User: The target is a BolA family protein from Alteromonadaceae.

Target sequence: MSINQTIQDMIINEITDAQVTVNNVGNGHFSLVVTAQAFVGKNMLAKHKLVLSAIAPLMTGPSAPVHAIDNLKTMLPTP

Starting antibody Fv: VH: QVQLVQSGAEVKKPGASVKVSCKASGYTFTIHKISWVRQAPGQGLEWMGWILPAFGNTSYNQKLQGRVTMTTDTSTSTAYMELRSLRSDDTAVYYCARSKRGRRGAFAYWGQGTLVTVSS VL: DIVMTQSPDSLAVSLGERATINCKSSQSLYDSASGKQYLTWYQQKPGQPPKLLIYWGSTRASGVPDRFSGSGSGTDFTLTISSLQAEDVAVYYCQSHNWFSSTFGQGTKLEIK

The two are predicted to dock like this:
Amino acid sequence: MSINQTIQDMIINEITDAQVTVNNVGNGHFSLVVTAQAFVGKNMLAKHKLVLSAIAPLMTGPSAPVHAIDNLKTMLPTP
Amino acid sequence: QVQLVQSGAEVKKPGASVKVSCKASGYTFTIHKISWVRQAPGQGLEWMGWILPAFGNTSYNQKLQGRVTMTTDTSTSTAYMELRSLRSDDTAVYYCARSKRGRRGAFAYWGQGTLVTVSS
Amino acid sequence: DIVMTQSPDSLAVSLGERATINCKSSQSLYDSASGKQYLTWYQQKPGQPPKLLIYWGSTRASGVPDRFSGSGSGTDFTLTISSLQAEDVAVYYCQSHNWFSSTFGQGTKLEIK
């Protein structure tokens, strides 16, 4: 399973209604766009922490496949 | 249905190593952490660490970090916990466990346990 | 490291009476991003693995009887059994967890008086 697919699957596992776009920038850097109903009523910091917490295991350790999320965009779904 | 099935009981001498297996089924093995918890006879639960199978990320209880290694074989959906330099106080039942989706660290699924006895 | 302290160590309660078990953590278990208390309760009977009872401080796991309830926030949490049944004789554990690690309380043995 690719790192991009793993990131996507782990976010959906923690945020069940999420739609996730993953862009691999290289050298363990990624950009993410996450759309989820779970973001309603949350400020930007809370939304970003929710996403980052879902993939925190992939960022653990010196050889972790994810070193940084360069850009993170958190969006509400359109009705 | 999520199932975690562990290897059988082991008897070891002090100084040896033990490797306990935990075969997982009923879910996507690669994206769920497998945690290991042990319980000495008549004692409480002690968290040992976790492994994320997809890329082998680990986090260990610092009290055990020099002696424990967790690995996985994704082709067989099996997690392993190896404890080295065994001492008599490592005698315990060893469990593998997994949290339910979206419930970080709340272990809903447990293996049946593996008794490891360390005696001279 | 978070230290989890349960009280009492053991408890004897008459059938049909209320049992109360307390758990205190050395640090707040509230996560402002998720709005959840990362405190979990387990029941363990002899010869069995632990069984999940309560997560997020107060949410009952599927199949857990209504007589089990969890309350509290921050550092102080309580498990309550409103009317003790014979099958509730067990050891109860609280657990804290974060992204990297987990810590169990020492356990509380519940017996029938």

Reply: Every structure and binding outcome discussed here is a computational prediction, not a measurement.

User: Numbering each chain sequentially, the first variant combines VH K33L and VL F100L. The lysine rests against target P57, the phenylalanine against target T60. What happens?

Reply: Predicted affinity is higher, making this the running best. Both leucines keep those partners. VL W99 gains contact with target P57, while VH N57 stops packing against target P57 and L58. Leucine may suit the nonpolar proline ring better than charged lysine does, but either change could be responsible.

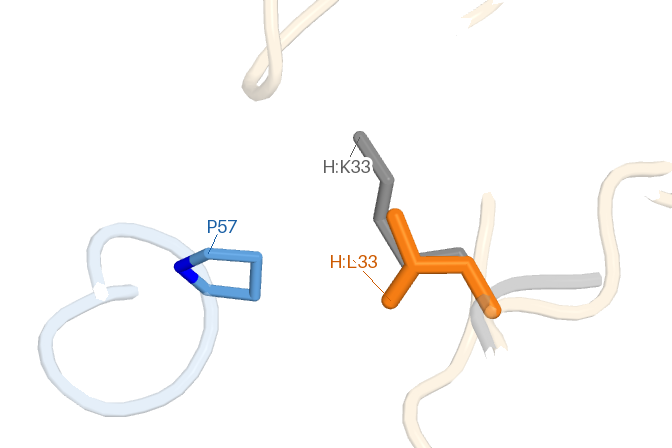
VH K33L beside target P57, with the old side chain gray, the new one orange and the target blue. The close-ups each come from a single predicted structure, whose polar contacts are dashed; the text goes by what most predictions agree on, which may be fewer bonds.

User: Next come VH R101K and R103Q. R101 hydrogen-bonds to the target's I12 backbone and touches N13; R103 has no stable partner.

Reply: This variant is predicted to bind more tightly and becomes the running best. K101 keeps target N13 but loses the hydrogen bond, and Q103 grazes target E14. These contacts don't explain the gain.

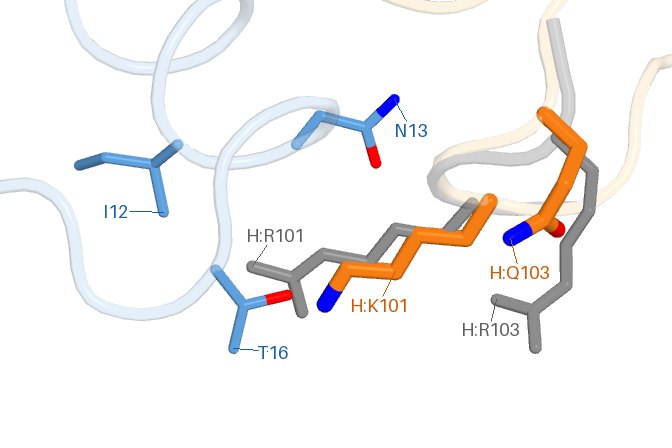
VH R101K and R103Q with target I12, N13 and T16.

User: What about VH W50M? The tryptophan lies against target P57 and T60.

Reply: The change is predicted to diminish binding, so W50 stays. Methionine makes no lasting contact, although VH N57 regains packing against target P57. The broad ring probably covers a surface that a slender chain cannot.

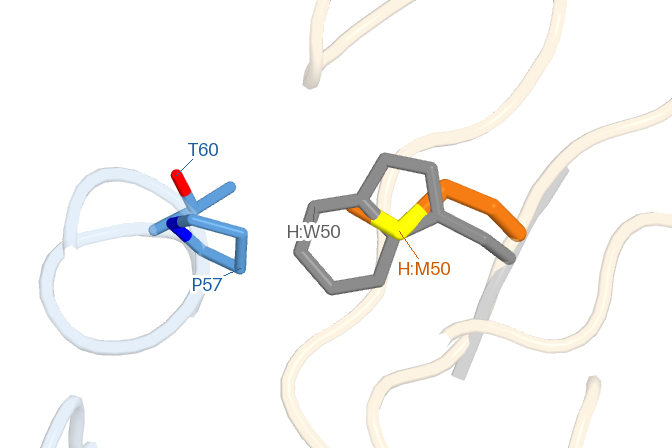
VH W50M with target P57 and T60.

User: And VH G102H with VL L100N? The glycine shares a backbone-to-backbone hydrogen bond with target N13, and the leucine brushes target T60.

Reply: Predicted affinity is lower, and neither is kept. Histidine still bonds to the target's N13 backbone and adds contact with E14 and T16, while asparagine skims T60. The loop may need glycine's flexibility, though the pairing leaves that uncertain.

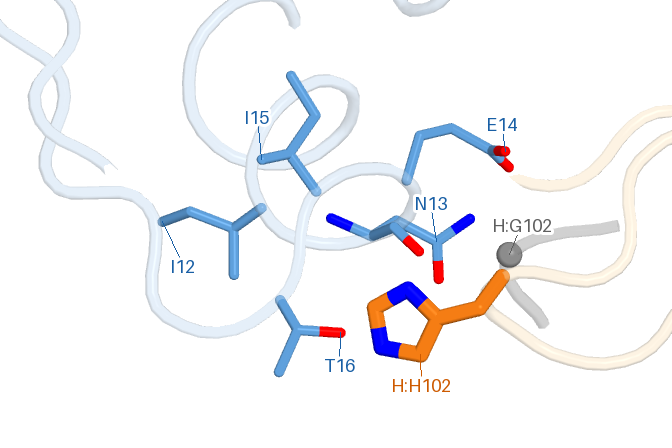
VH G102H alongside target I12 through T16.

User: How do VH L52Y and VL A33F fare? The leucine nestles against target M10, P57 and L58. The alanine touches target A46 and K49, and its backbone hydrogen-bonds to target K42.

Reply: The variant is predicted to bind far worse and is dropped. Tyrosine keeps target L58 but trades M10 and P57 for T6. Phenylalanine retains alanine's packing without the hydrogen bond. Either ring may be too bulky for its site.

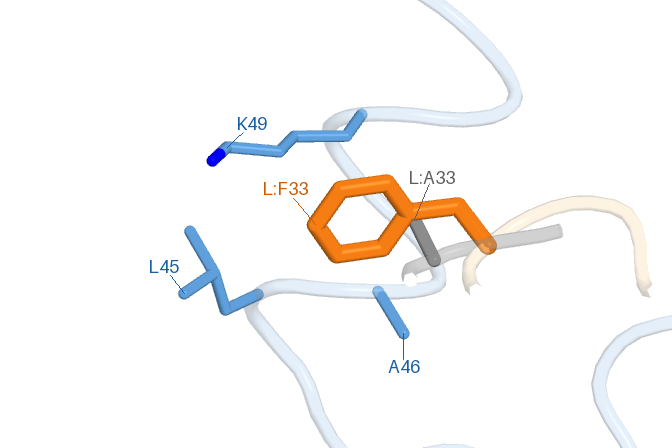
VL A33F with target L45, A46 and K49.

User: VH L33 sits against target P57. What does L33V do?

Reply: It is predicted to bind more weakly, so leucine remains. Valine still reaches target P57, but VH G102 loses its bond to target N13 and VL A33 loses target A46. The shorter, beta-branched side chain may shift how the antibody sits.

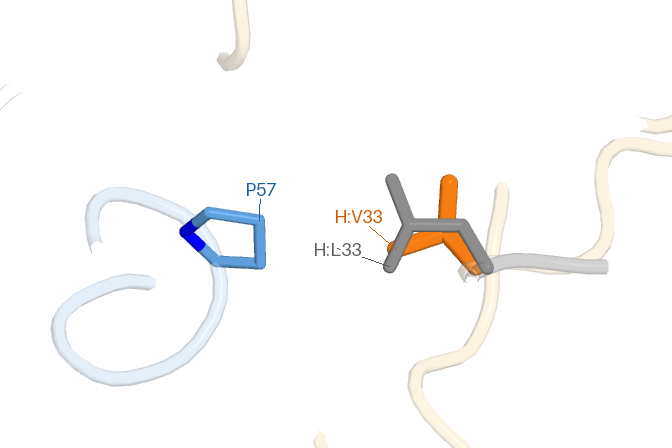
VH L33V beside target P57.

User: What if VH L52S replaces the leucine touching target M10, P57 and L58?

Reply: Predicted affinity is much lower, and L52 stays. Serine only grazes target M10 and L58, and is probably too small and polar for this hydrophobic patch.

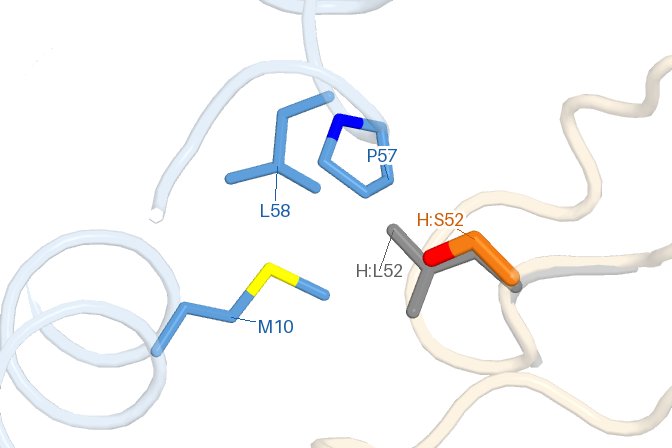
VH L52S with target M10, P57 and L58.

User: And VH T58V? The threonine lightly touches target T60 and G61.

Reply: This change is predicted to boost binding and joins the running best. Valine merely brushes target T60, but neighboring VH N57 regains packing against target P57 and L58. The benefit may be indirect, through better positioning of CDR-H2.

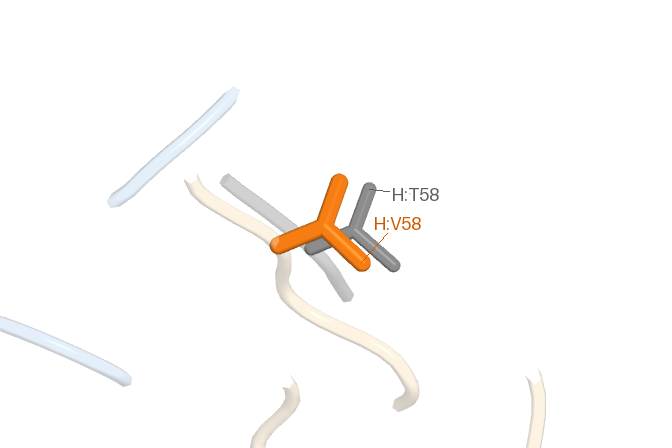
VH T58V, with no target residue near enough to draw.

User: Now consider VH H32N and F55Y. The histidine skims target N13, and the phenylalanine contacts target I3, T6, L58 and P65.

Reply: Predicted affinity is about the same, so the running best stands. Asparagine hydrogen-bonds to target N13, and tyrosine keeps the ring's contacts while bonding to the target's I3 backbone. The new bonds may only repay the cost of displacing water.

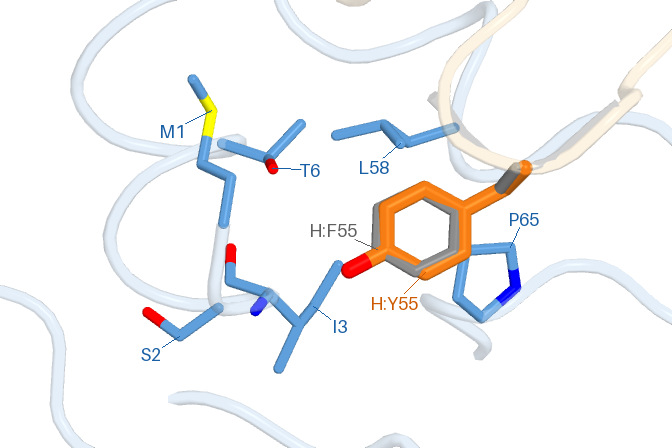
VH F55Y with target I3, T6, L58 and P65.

User: What about VH R104L with VL D31S? The arginine lies against target E14, A54 and P57, forms a salt bridge with E14, and hydrogen-bonds to the S53 and A54 backbones. The aspartate has no consistent contact.

Reply: Together they are predicted to diminish binding sharply, and both are discarded. Leucine just grazes target E14 and S53, serine finds no partner, and VH G102 loses its bond to target N13. Losing arginine's polar network is the likely cause, though this variant doesn't isolate it.

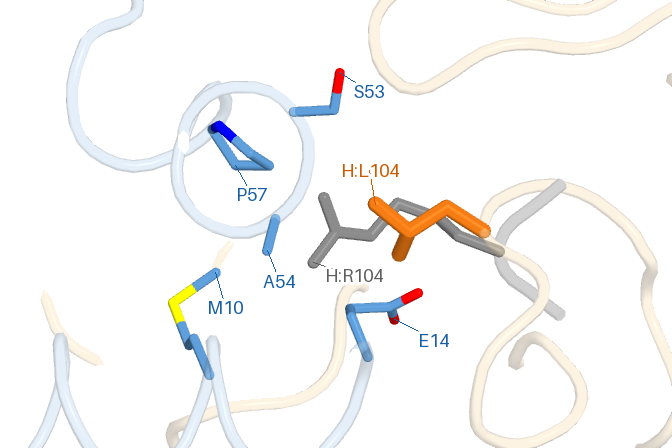
VH R104L with target E14, S53, A54 and P57.

User: VL W99 makes only glancing contact with target S53. How does W99S compare?

Reply: It is predicted to bind about equally well and isn't adopted. Serine brushes target A56 instead, suggesting that the large ring contributes little.

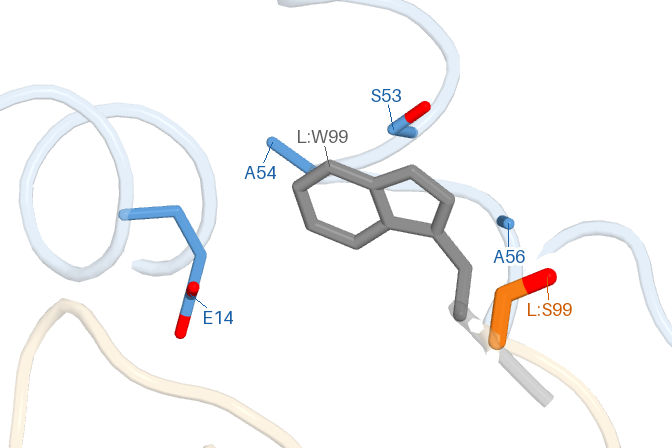
VL W99S with target S53, A54 and A56.

User: And VH I31L with VL A33R? The isoleucine meets target D9, M10 and N13. The alanine touches target A46 and K49 and bonds through its backbone to target K42.

Reply: This pair is predicted to bind far more weakly and is set aside. Leucine trades target M10 and N13 for T6, arginine keeps alanine's packing but not its bond, and VH N57 loses its packing. Altered branching or an arginine near positively charged target K49 could be to blame.

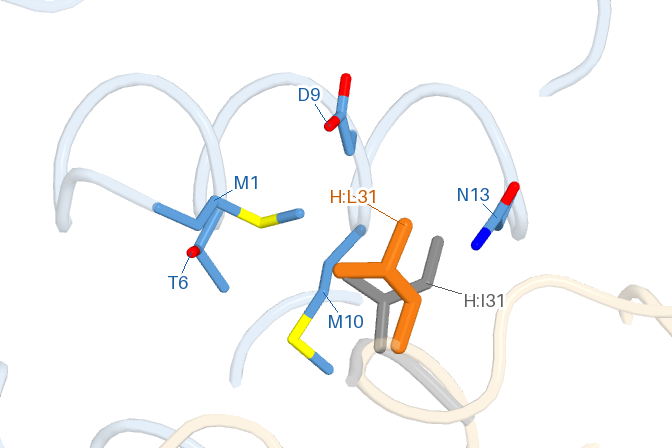
VH I31L with target T6, D9, M10 and N13.

User: What follows from VH T30W and L33P? The threonine grazes target M1, and the leucine rests on target P57.

Reply: Predicted affinity is far lower, so neither carries forward. Tryptophan still only grazes target M1, and proline loses hold of target P57. Proline may also distort the backbone, but the two effects can't be separated.

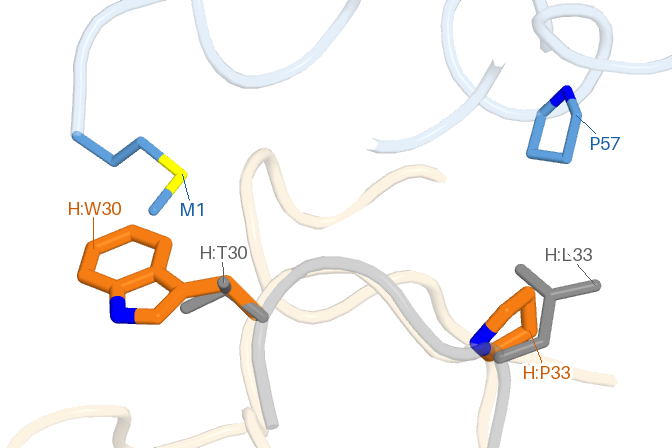
VH L33P and T30W with target M1 and P57.

User: How about VH A54T and VL W99H? The old residues lightly touch target T6 and S53, respectively.

Reply: Predicted binding is essentially unchanged, and the running best holds. Both new residues contact those partners more fully, and histidine hydrogen-bonds to the target's S53 backbone. These contacts seem to bring little net benefit.

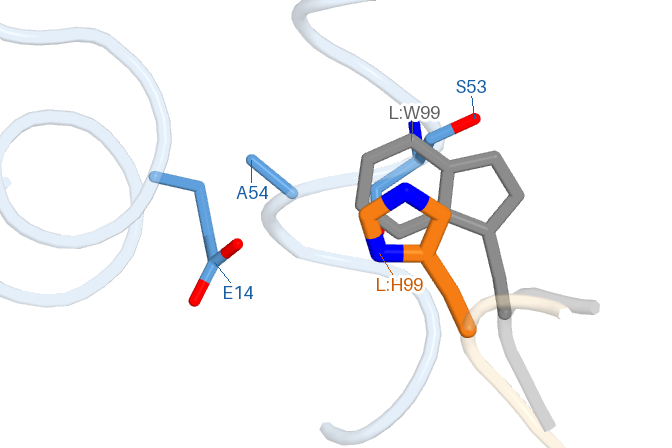
VL W99H with target E14, S53 and A54.

User: Next are VH L33I and N57W. The leucine touches target P57. The asparagine lies against target P57 and L58 and hydrogen-bonds to the P57 and T60 backbones.

Reply: The variant is predicted to bind much worse and is dropped. No reliable binding arrangement emerges, so its contacts are unknown. Tryptophan might not fit where asparagine bonds, but isoleucine could also contribute.

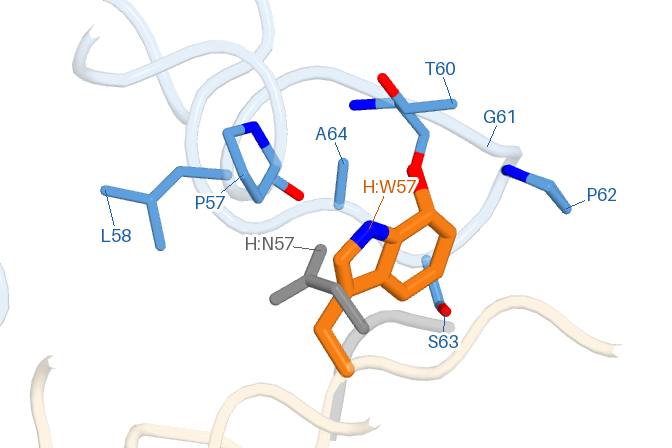
VH N57W with target P57, L58 and T60.

User: What does VH R104W do alone? This arginine has the salt bridge to target E14 and bonds to the target's S53 and A54 backbones.

Reply: Predicted affinity is lower, so arginine stays. Tryptophan preserves packing against target E14, A54 and P57 and the S53 bond. The salt bridge and A54 bond vanish, as does VH G102's bond to target N13. Bulk apparently replaces only part of arginine's role.

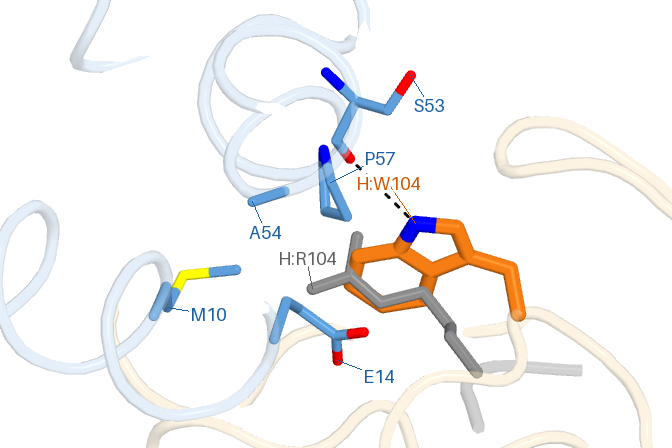
VH R104W with target E14, S53, A54 and P57.

User: And the reversions VH V58T and VL L100F? The valine skims target T60, while the leucine now has no stable contact.

Reply: They are predicted to diminish binding greatly, and neither is kept. Threonine brushes target T60 and G61, and phenylalanine rests on T60. However, VH I31 and L52 lose target M10, and VH N57 loses packing against target P57. The pair may pull the antibody away from more valuable contacts.

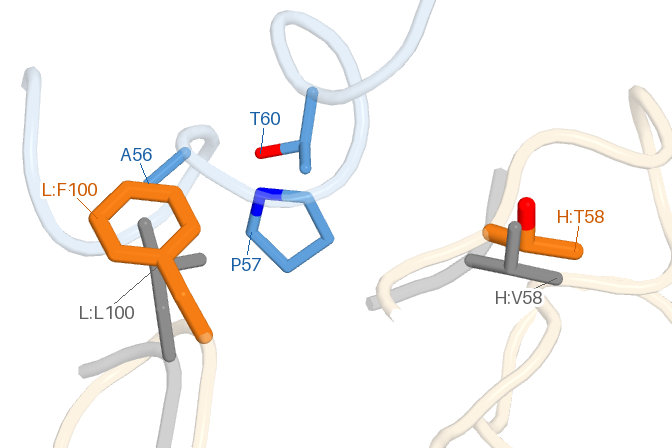
VL L100F and VH V58T with target A56, P57 and T60.

User: Which design is best overall?

Reply: The one carrying VH K33L, T58V, R101K and R103Q plus VL F100L, which is predicted to bind far more tightly than the starting design.

Final sequence: VH: QVQLVQSGAEVKKPGASVKVSCKASGYTFTIHLISWVRQAPGQGLEWMGWILPAFGNVSYNQKLQGRVTMTTDTSTSTAYMELRSLRSDDTAVYYCARSKKGQRGAFAYWGQGTLVTVSS VL: DIVMTQSPDSLAVSLGERATINCKSSQSLYDSASGKQYLTWYQQKPGQPPKLLIYWGSTRASGVPDRFSGSGSGTDFTLTISSLQAEDVAVYYCQSHNWLSSTFGQGTKLEIK

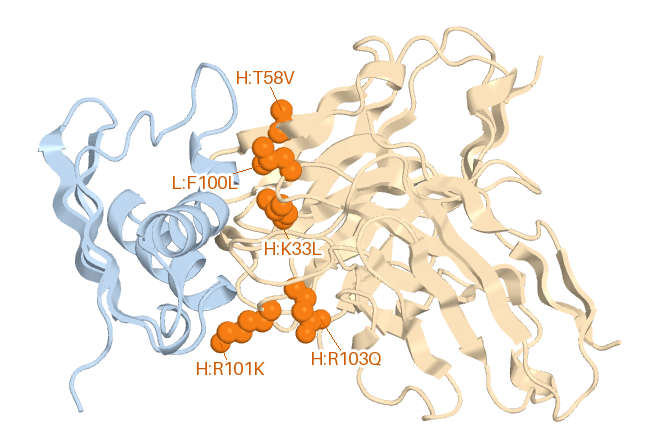
The final complex, with the target pale blue, the binder pale orange and changed side chains as orange spheres.

User: What does this target want from a binder?

Reply: The predictions favor closely fitted hydrophobic side chains around target M10, P57 and L58, supplied by VH I31, L33, W50 and L52. An aromatic ring at VH 55 covers target I3, T6, L58 and P65, and valine at VH 58 seems to help indirectly.

They also favor keeping the polar anchors: VH R104 for target E14 and the S53 and A54 backbones, VH N57 for the target's P57 and T60 backbones, and the backbones of VH G102 and VL A33 for target N13 and K42. VL 99 appears tolerant, and extra hydrogen bonds bring no clear predicted gain.

The predictions argue against shrinking VH L33, W50 or L52, or removing VH R104's charge. Large residues at VL 33, VH 57 or VH 102 also look unfavorable, although that evidence comes only from paired changes.